# Shaping a minibinder against an Xre family antitoxin

The binder covers a patch toward the C-terminal end of an Xre family antitoxin, part of a toxin-antitoxin system from Faecalibacterium. Two helices and their neighbouring loops form this surface, which displays tryptophan, tyrosine and leucine side chains among charged residues and exposed backbone. Every structure and outcome described here is a computed prediction, with no laboratory measurement behind it.

Target sequence: MIDRERLNQRVQVSGYKRKYLARAMRMSDSSLRNKLEGKSEFKLSEAQRLSVLLGLSPEEQTRCFWYLK

Starting minibinder, 76 residues: MSEEEIIKAMVRLVSALQSGNREEVEAAMEILMQSPGGKEGLAKIIRHVLEDGNERPISLVESAPEVQPLIEEILQ

The predicted pose of the binder on its target:
Amino acid sequence: MIDRERLNQRVQVSGYKRKYLARAMRMSDSSLRNKLEGKSEFKLSEAQRLSVLLGLSPEEQTRCFWYLK
Amino acid sequence: MSEEEIIKAMVRLVSALQSGNREEVEAAMEILMQSPGGKEGLAKIIRHVLEDGNERPISLVESAPEVQPLIEEILQ
Repeated sequence: MIDRERLNQRVQVSGYKRKYLARAMRMSDSSLRNKLEGKSEFKLSEAQRLSVLLGLSPEEQTRCFWYLK
Repeated sequence: MSEEEIIKAMVRLVSALQSGNREEVEAAMEILMQSPGGKEGLAKIIRHVLEDGNERPISLVESAPEVQPLIEEILQ
């Protein structure tokens, strides 16, 4: 389970189009969309790659992907 | 253990797993094992490490004897 609101906000302010992020993540547009919507989970490596692309601090990464509320 | 302390230790753990720093992995795990909330966060990270299948992060986790019971629970 991820913090969808926090992650979606960071995607929005990045200015990247979803198609670009999907290509950079080496996955399909639909696969990335499902993960961002919480329908499937990010692997550790995928969360790290997206965090680098979005410029997330380590705390932001943990709050988006790993901390349970 | 407070939410902030748990998150701080989880940040430390994820960073150490990415860099391959065994001493930092063990230090962060020791902190997380001190409370139920910390153990829940540790279990989530371990589950994702095992699901990724990358050998080095798995080796760092499996070399820590204090987390072996937790790993066994996850593999059930």

Binder helix 1 lies against target P58, T62, R63, W66 and Y67. Binder helix 3 spans from target W66 and L68 to the stretch between E41 and S45. Each candidate makes one or two swaps in the binder and is compared with the baseline, the best design so far.

## 1. E3→V and V11→E

In helix 1, E3 forms a salt bridge with target R63 and touches Y67, while V11 rests on target P58 and T62. The swaps bring a large predicted loss, so the baseline stands. No reliable bound arrangement emerges. Removing a charge pair and placing an acid at a nonpolar contact could both contribute.

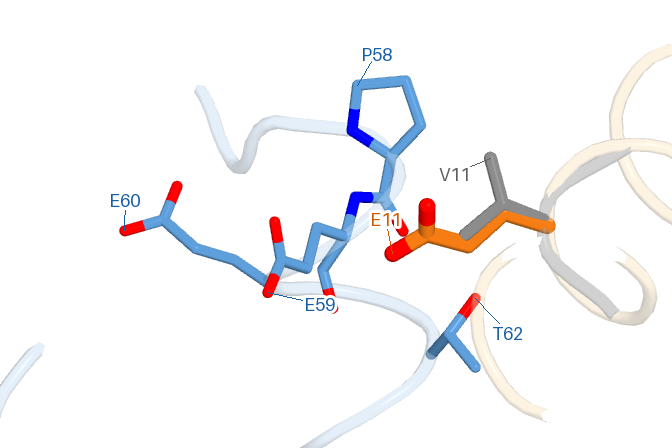
V11→E is overlaid on the earlier design's pose, with the old side chain gray, the new one orange, and target P58, E59, E60 and T62 blue. These views use one predicted model apiece and draw its polar contacts as dashes; the discussion ignores those that don't recur across predictions.

## 2. G41→H

G41, in helix 3, has no consistent contact with the target. Histidine is predicted to be strongly beneficial, and this candidate becomes the baseline. H41 lies against target Y67 and L68 and hydrogen bonds to the L68 backbone, while binder E40 also reaches L68. The ring probably fills unused space, offering both a flat face and a polar nitrogen.

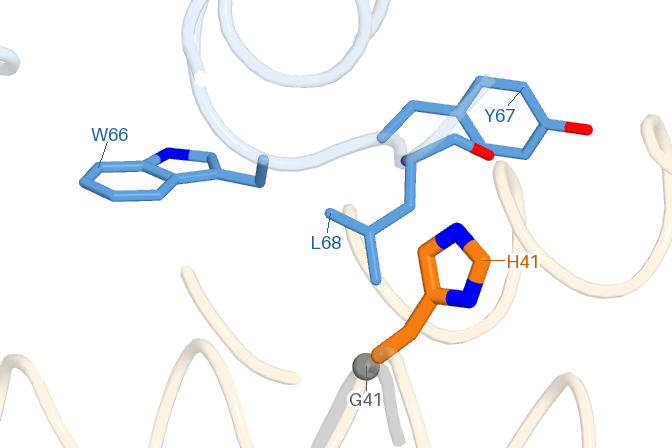
G41→H is shown beside target W66, Y67 and L68.

## 3. I45→E and D52→F

In helix 3, I45 touches target W66, while D52 meets target K43 and L44 and hydrogen bonds to the L44 backbone. The predicted effect is strongly negative. The binder cannot be placed with confidence. A charge beside tryptophan may be costly, and a phenylalanine side chain cannot replace aspartate's hydrogen bond.

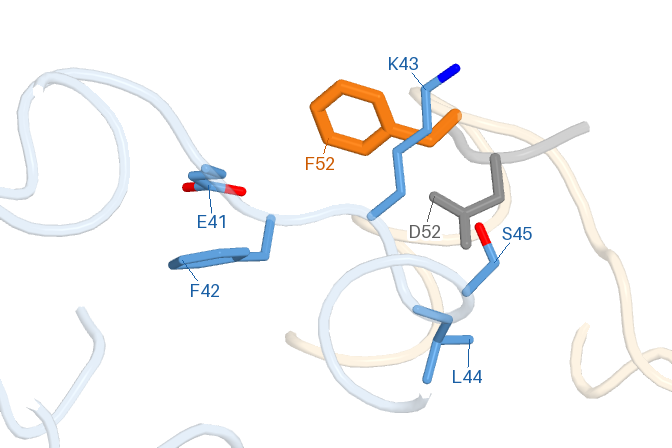
D52→F is overlaid on the earlier pose near target K43, L44 and S45.

## 4. M10→H and V11→L

These helix 1 neighbours touch target W66 and P58, respectively. Together the swaps are predicted to be very harmful. With no dependable pose, contacts cannot explain why, although a rigid ring and a longer branched chain may fit poorly side by side.

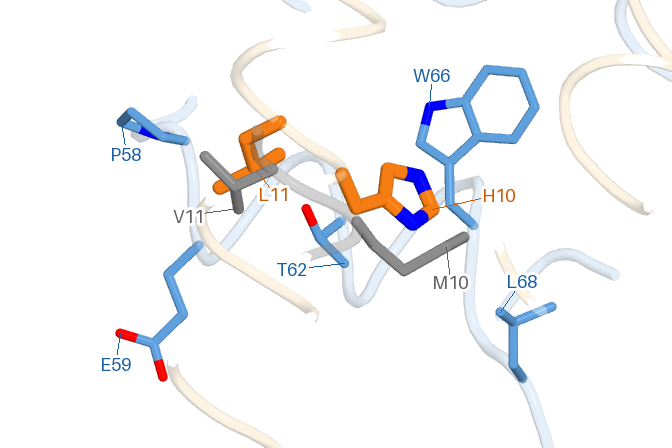
M10→H and V11→L appear with target P58, T62 and W66.

## 5. H41→G and H48→S

H41 contacts target Y67 and L68. Farther along helix 3, H48 hydrogen bonds to target E41 and touches L44 and W66. The result is a predicted loss, and the baseline keeps both histidines.

G41 only grazes target W66, whereas S48 retains the L44 and W66 contacts and bonds to the target F42 backbone. Since candidate 2 isolates the value of H41, its removal is the likelier cause.

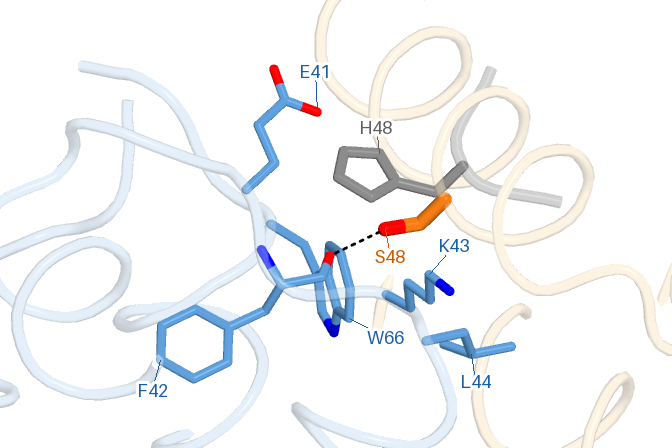
H48→S is shown with target E41, F42, L44 and W66.

## 6. V11→Y and Q18→L

V11 sits on target P58, and Q18, also in helix 1, hydrogen bonds to target Q48. This pair is predicted to be strongly deleterious. Y11 reaches target P58 and Q61, and L18 touches target L44, S45 and Q48. However, the hydrogen bond disappears and binder I45 leaves target W66, suggesting that the new contacts come at the expense of the existing fit.

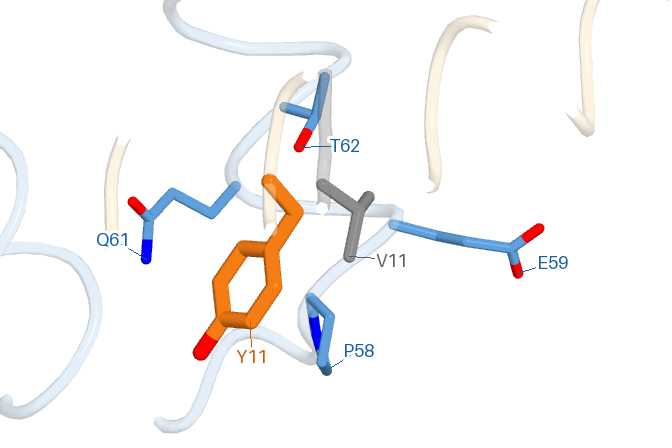
V11→Y appears beside target P58, Q61 and T62.

## 7. I7→K

I7, in helix 1, nestles among target E59, T62, R63 and Y67. Lysine produces a large predicted loss. It still touches target Y67 but brings a positive charge close to R63, and binder E3 loses its salt bridge. Repulsion and poorer packing probably unsettle this end of the helix.

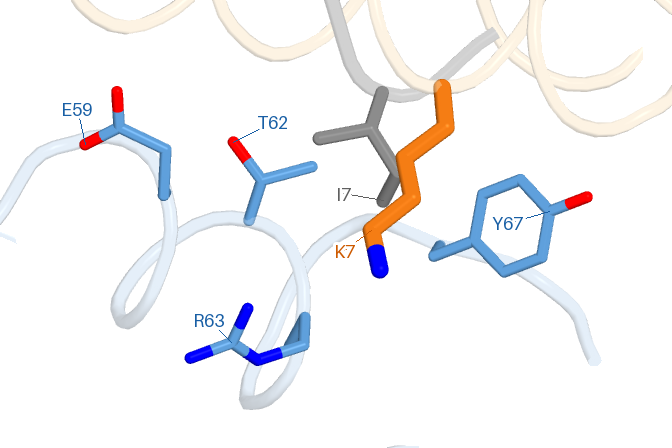
I7→K is shown among target E59, T62, R63 and Y67.

## 8. I7→F

The same isoleucine, with its four target neighbours, now becomes aromatic. The predicted effect is negative, though less so than for lysine. F7 keeps all four contacts, but binder E3 loses its salt bridge and binder K44 leaves target W66. The larger ring seems to shift the binder, so size likely matters alongside hydrophobicity.

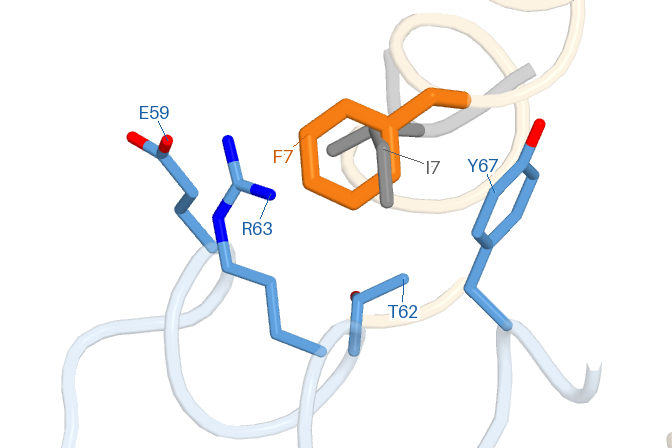
I7→F is drawn with target E59, T62, R63 and Y67.

## 9. I7→D and I45→T

I7 contacts the target patch around T62 and Y67, and I45 rests against target W66. Replacing both is predicted to be very harmful. No trustworthy complex results, plausibly because each binding helix trades a nonpolar contact for a smaller, more water-loving side chain.

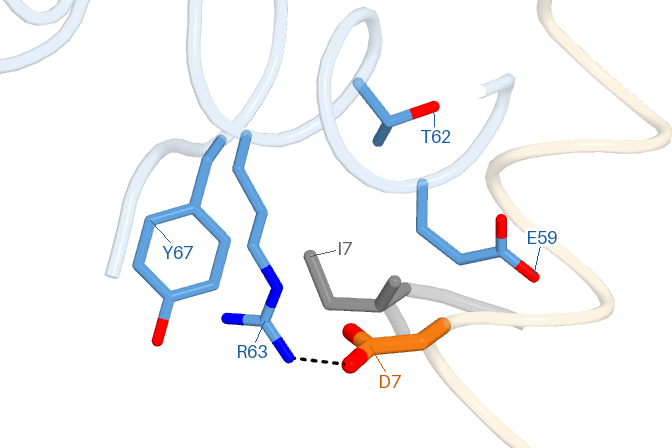
I7→D appears with target E59, T62, R63 and Y67.

## 10. I7→Y and V49→L

I7 lies beside target R63, while V49 in helix 3 touches target L44. A large predicted loss follows. Y7 adds hydrogen bonds to target E59 and R63, and L49 still meets L44, but binder E3 loses its salt bridge and binder E40 leaves target L68. As with phenylalanine, a ring at position 7 may displace useful interactions, though the leucine could share responsibility.

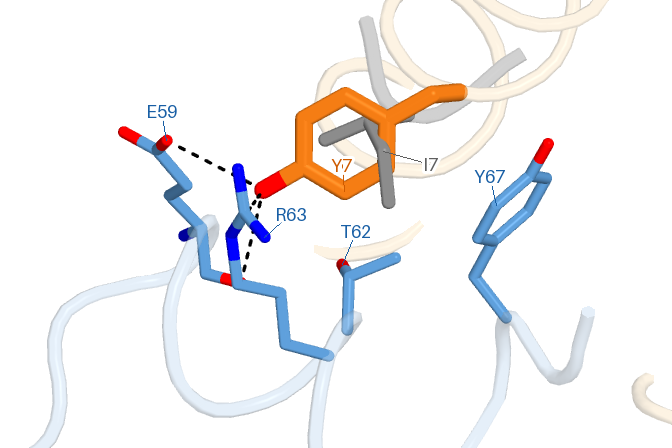
I7→Y is shown beside target E59, T62, R63 and Y67.

## 11. E40→Q and R47→L

In helix 3, E40 touches target L68 and R47 forms a salt bridge with target E41. The swaps are predicted to be strongly deleterious. Q40 preserves the L68 contact, while L47 makes no lasting contact. The missing charge pair is the more apparent explanation, but neither swap is tested alone.

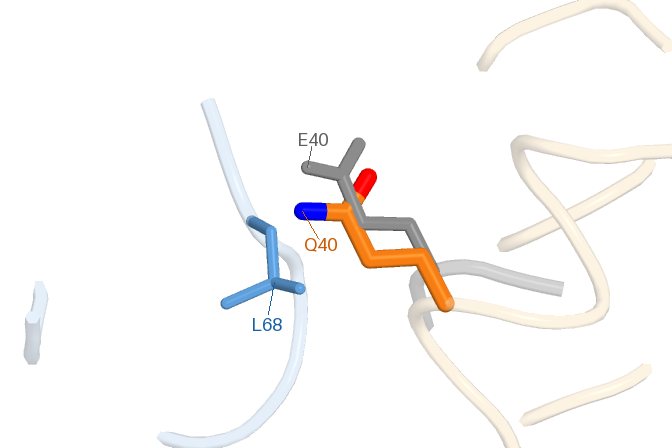
E40→Q is drawn next to target L68.

## 12. V11→D

V11 offers a small nonpolar surface to target P58. With aspartate, the predicted effect is strongly negative. D11 still touches P58 and even hydrogen bonds to target T62. That bond probably cannot repay the cost of stripping water from a carboxylate, especially near acidic target E59.

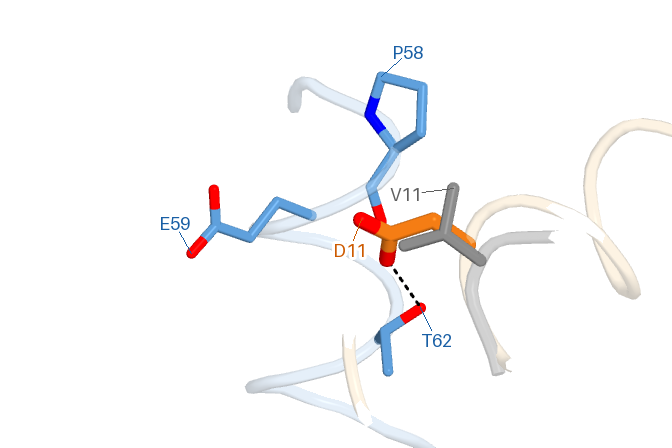
V11→D appears with target P58, E59 and T62.

## 13. H41→D and K44→R

H41 lies against target Y67 and L68, while K44, one turn along, touches target W66 and L68 and bonds to the F65 backbone. The candidate shows a large predicted loss. D41 retains only Y67 and R44 only L68. Both hydrogen bonds to the target backbone vanish, which likely loosens the hold on its tail.

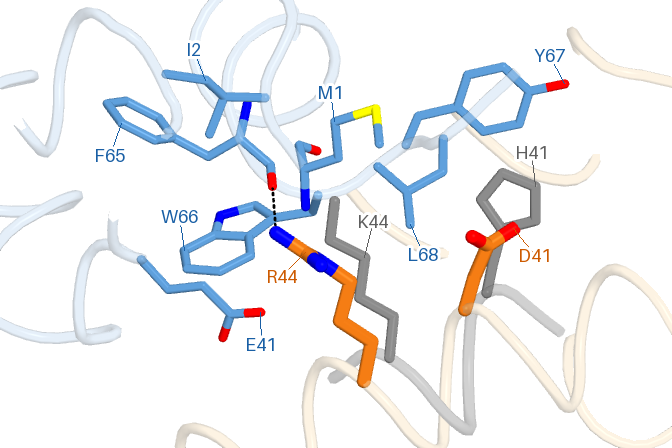
H41→D and K44→R are shown with target F65, W66, Y67 and L68.

## 14. E3→R

E3 pairs with target R63 and leans on Y67. Reversing its charge is predicted to be very harmful. R3 keeps the Y67 contact but puts a positive group near R63. Because this swap stands alone, it gives good reason to infer that charge matters here.

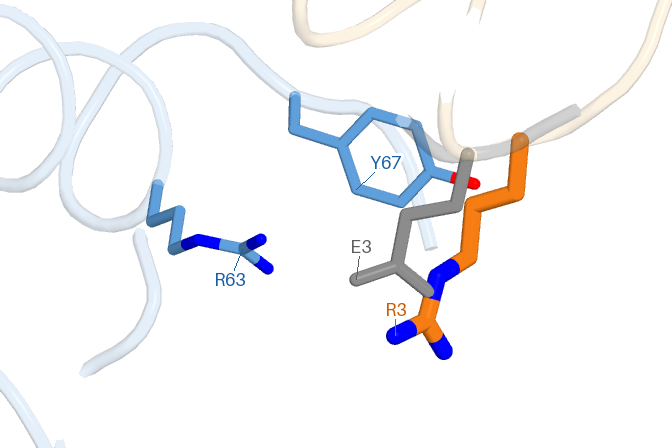
E3→R is drawn beside target R63 and Y67.

## 15. M10→Q and H48→S

M10 touches target W66, while H48 bonds to target E41 and contacts L44 and W66. The pair gives a predicted gain and joins H41 in the new baseline.

Q10 meets target T62 and W66 and hydrogen bonds to the W66 backbone. S48 bonds to the target F42 backbone, and its own backbone bonds to that of target L44. Binder K44 and D52 exchange their earlier backbone bonds for a salt bridge to target E41 and a hydrogen bond to target S45, respectively. Serine may let the chains approach more closely, while glutamine adds a polar tip with roughly methionine's reach. This comparison cannot divide the credit.

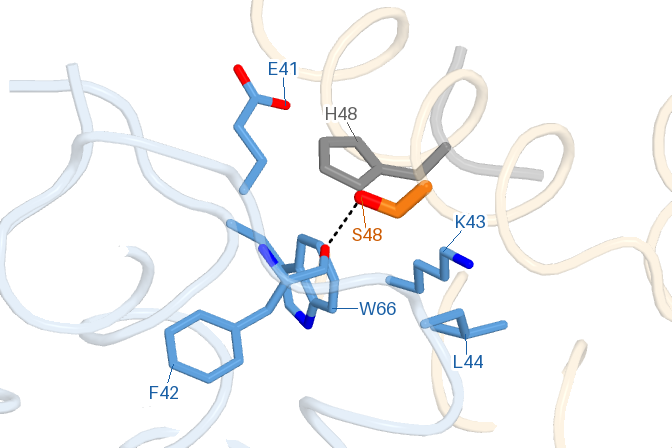
H48→S appears among target E41, F42, K43, L44 and W66.

## 16. K44→N

K44 now pairs with target E41 and touches W66 and L68. Asparagine is predicted to be neutral, and the baseline keeps lysine. N44 stays against target L68 and bonds to the backbone of F65 and W66, perhaps offsetting the lost salt bridge.

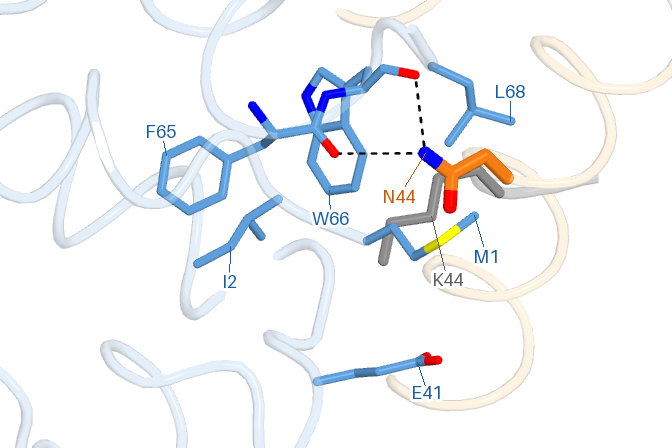
K44→N is shown with target E41, F65, W66 and L68.

## 17. K44→N and L75→K

K44 contacts target E41, W66 and L68, whereas L75 in helix 5 has no regular target partner. The combination is predicted to be harmless but offers no gain, so it is not carried forward. N44 bonds to the target W66 backbone and touches L68. K75 makes no stable contact, which probably explains why adding it changes little.

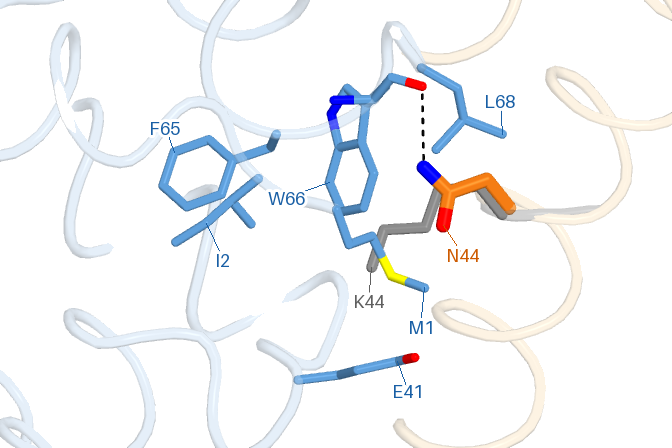
K44→N is drawn near target E41, F65, W66 and L68.

## What this target wants from a binder

The best design is candidate 15, carrying M10→Q, G41→H and H48→S. It has a confidently modelled interface and a large predicted gain over the start.

Final sequence: MSEEEIIKAQVRLVSALQSGNREEVEAAMEILMQSPGGKEHLAKIIRSVLEDGNERPISLVESAPEVQPLIEEILQ

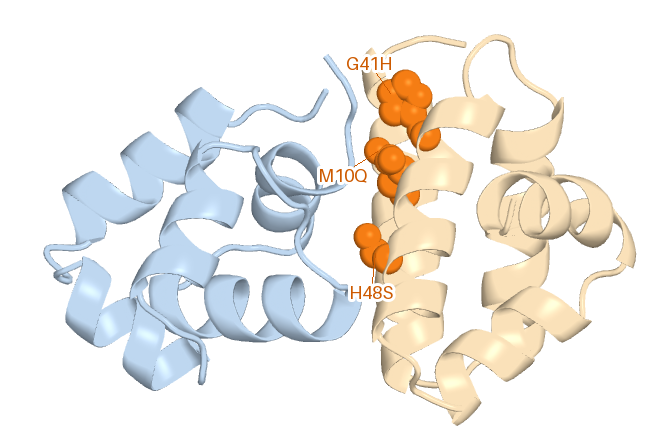
The whole complex shows the target in pale blue and the binder in pale orange, with side chains changed from the start as orange spheres.

On binder helix 1, the predictions favor an acid at position 3 facing target R63, isoleucine at 7, and a compact nonpolar residue such as valine at 11. On helix 3, they favor histidine at 41 against target Y67 and L68, the clearest single improvement. Glutamine at 10 and serine at 48 are favored together, and like H41, both hydrogen bond to the target backbone.

Paired swaps suggest, less firmly, keeping a nonpolar residue at binder position 45, arginine at 47 and aspartate at 52. Position 44 accepts lysine or asparagine. The predictions disfavor positive charge near target R63, aromatic bulk at position 7 and an acid at position 11, even when the new side chain gains a hydrogen bond.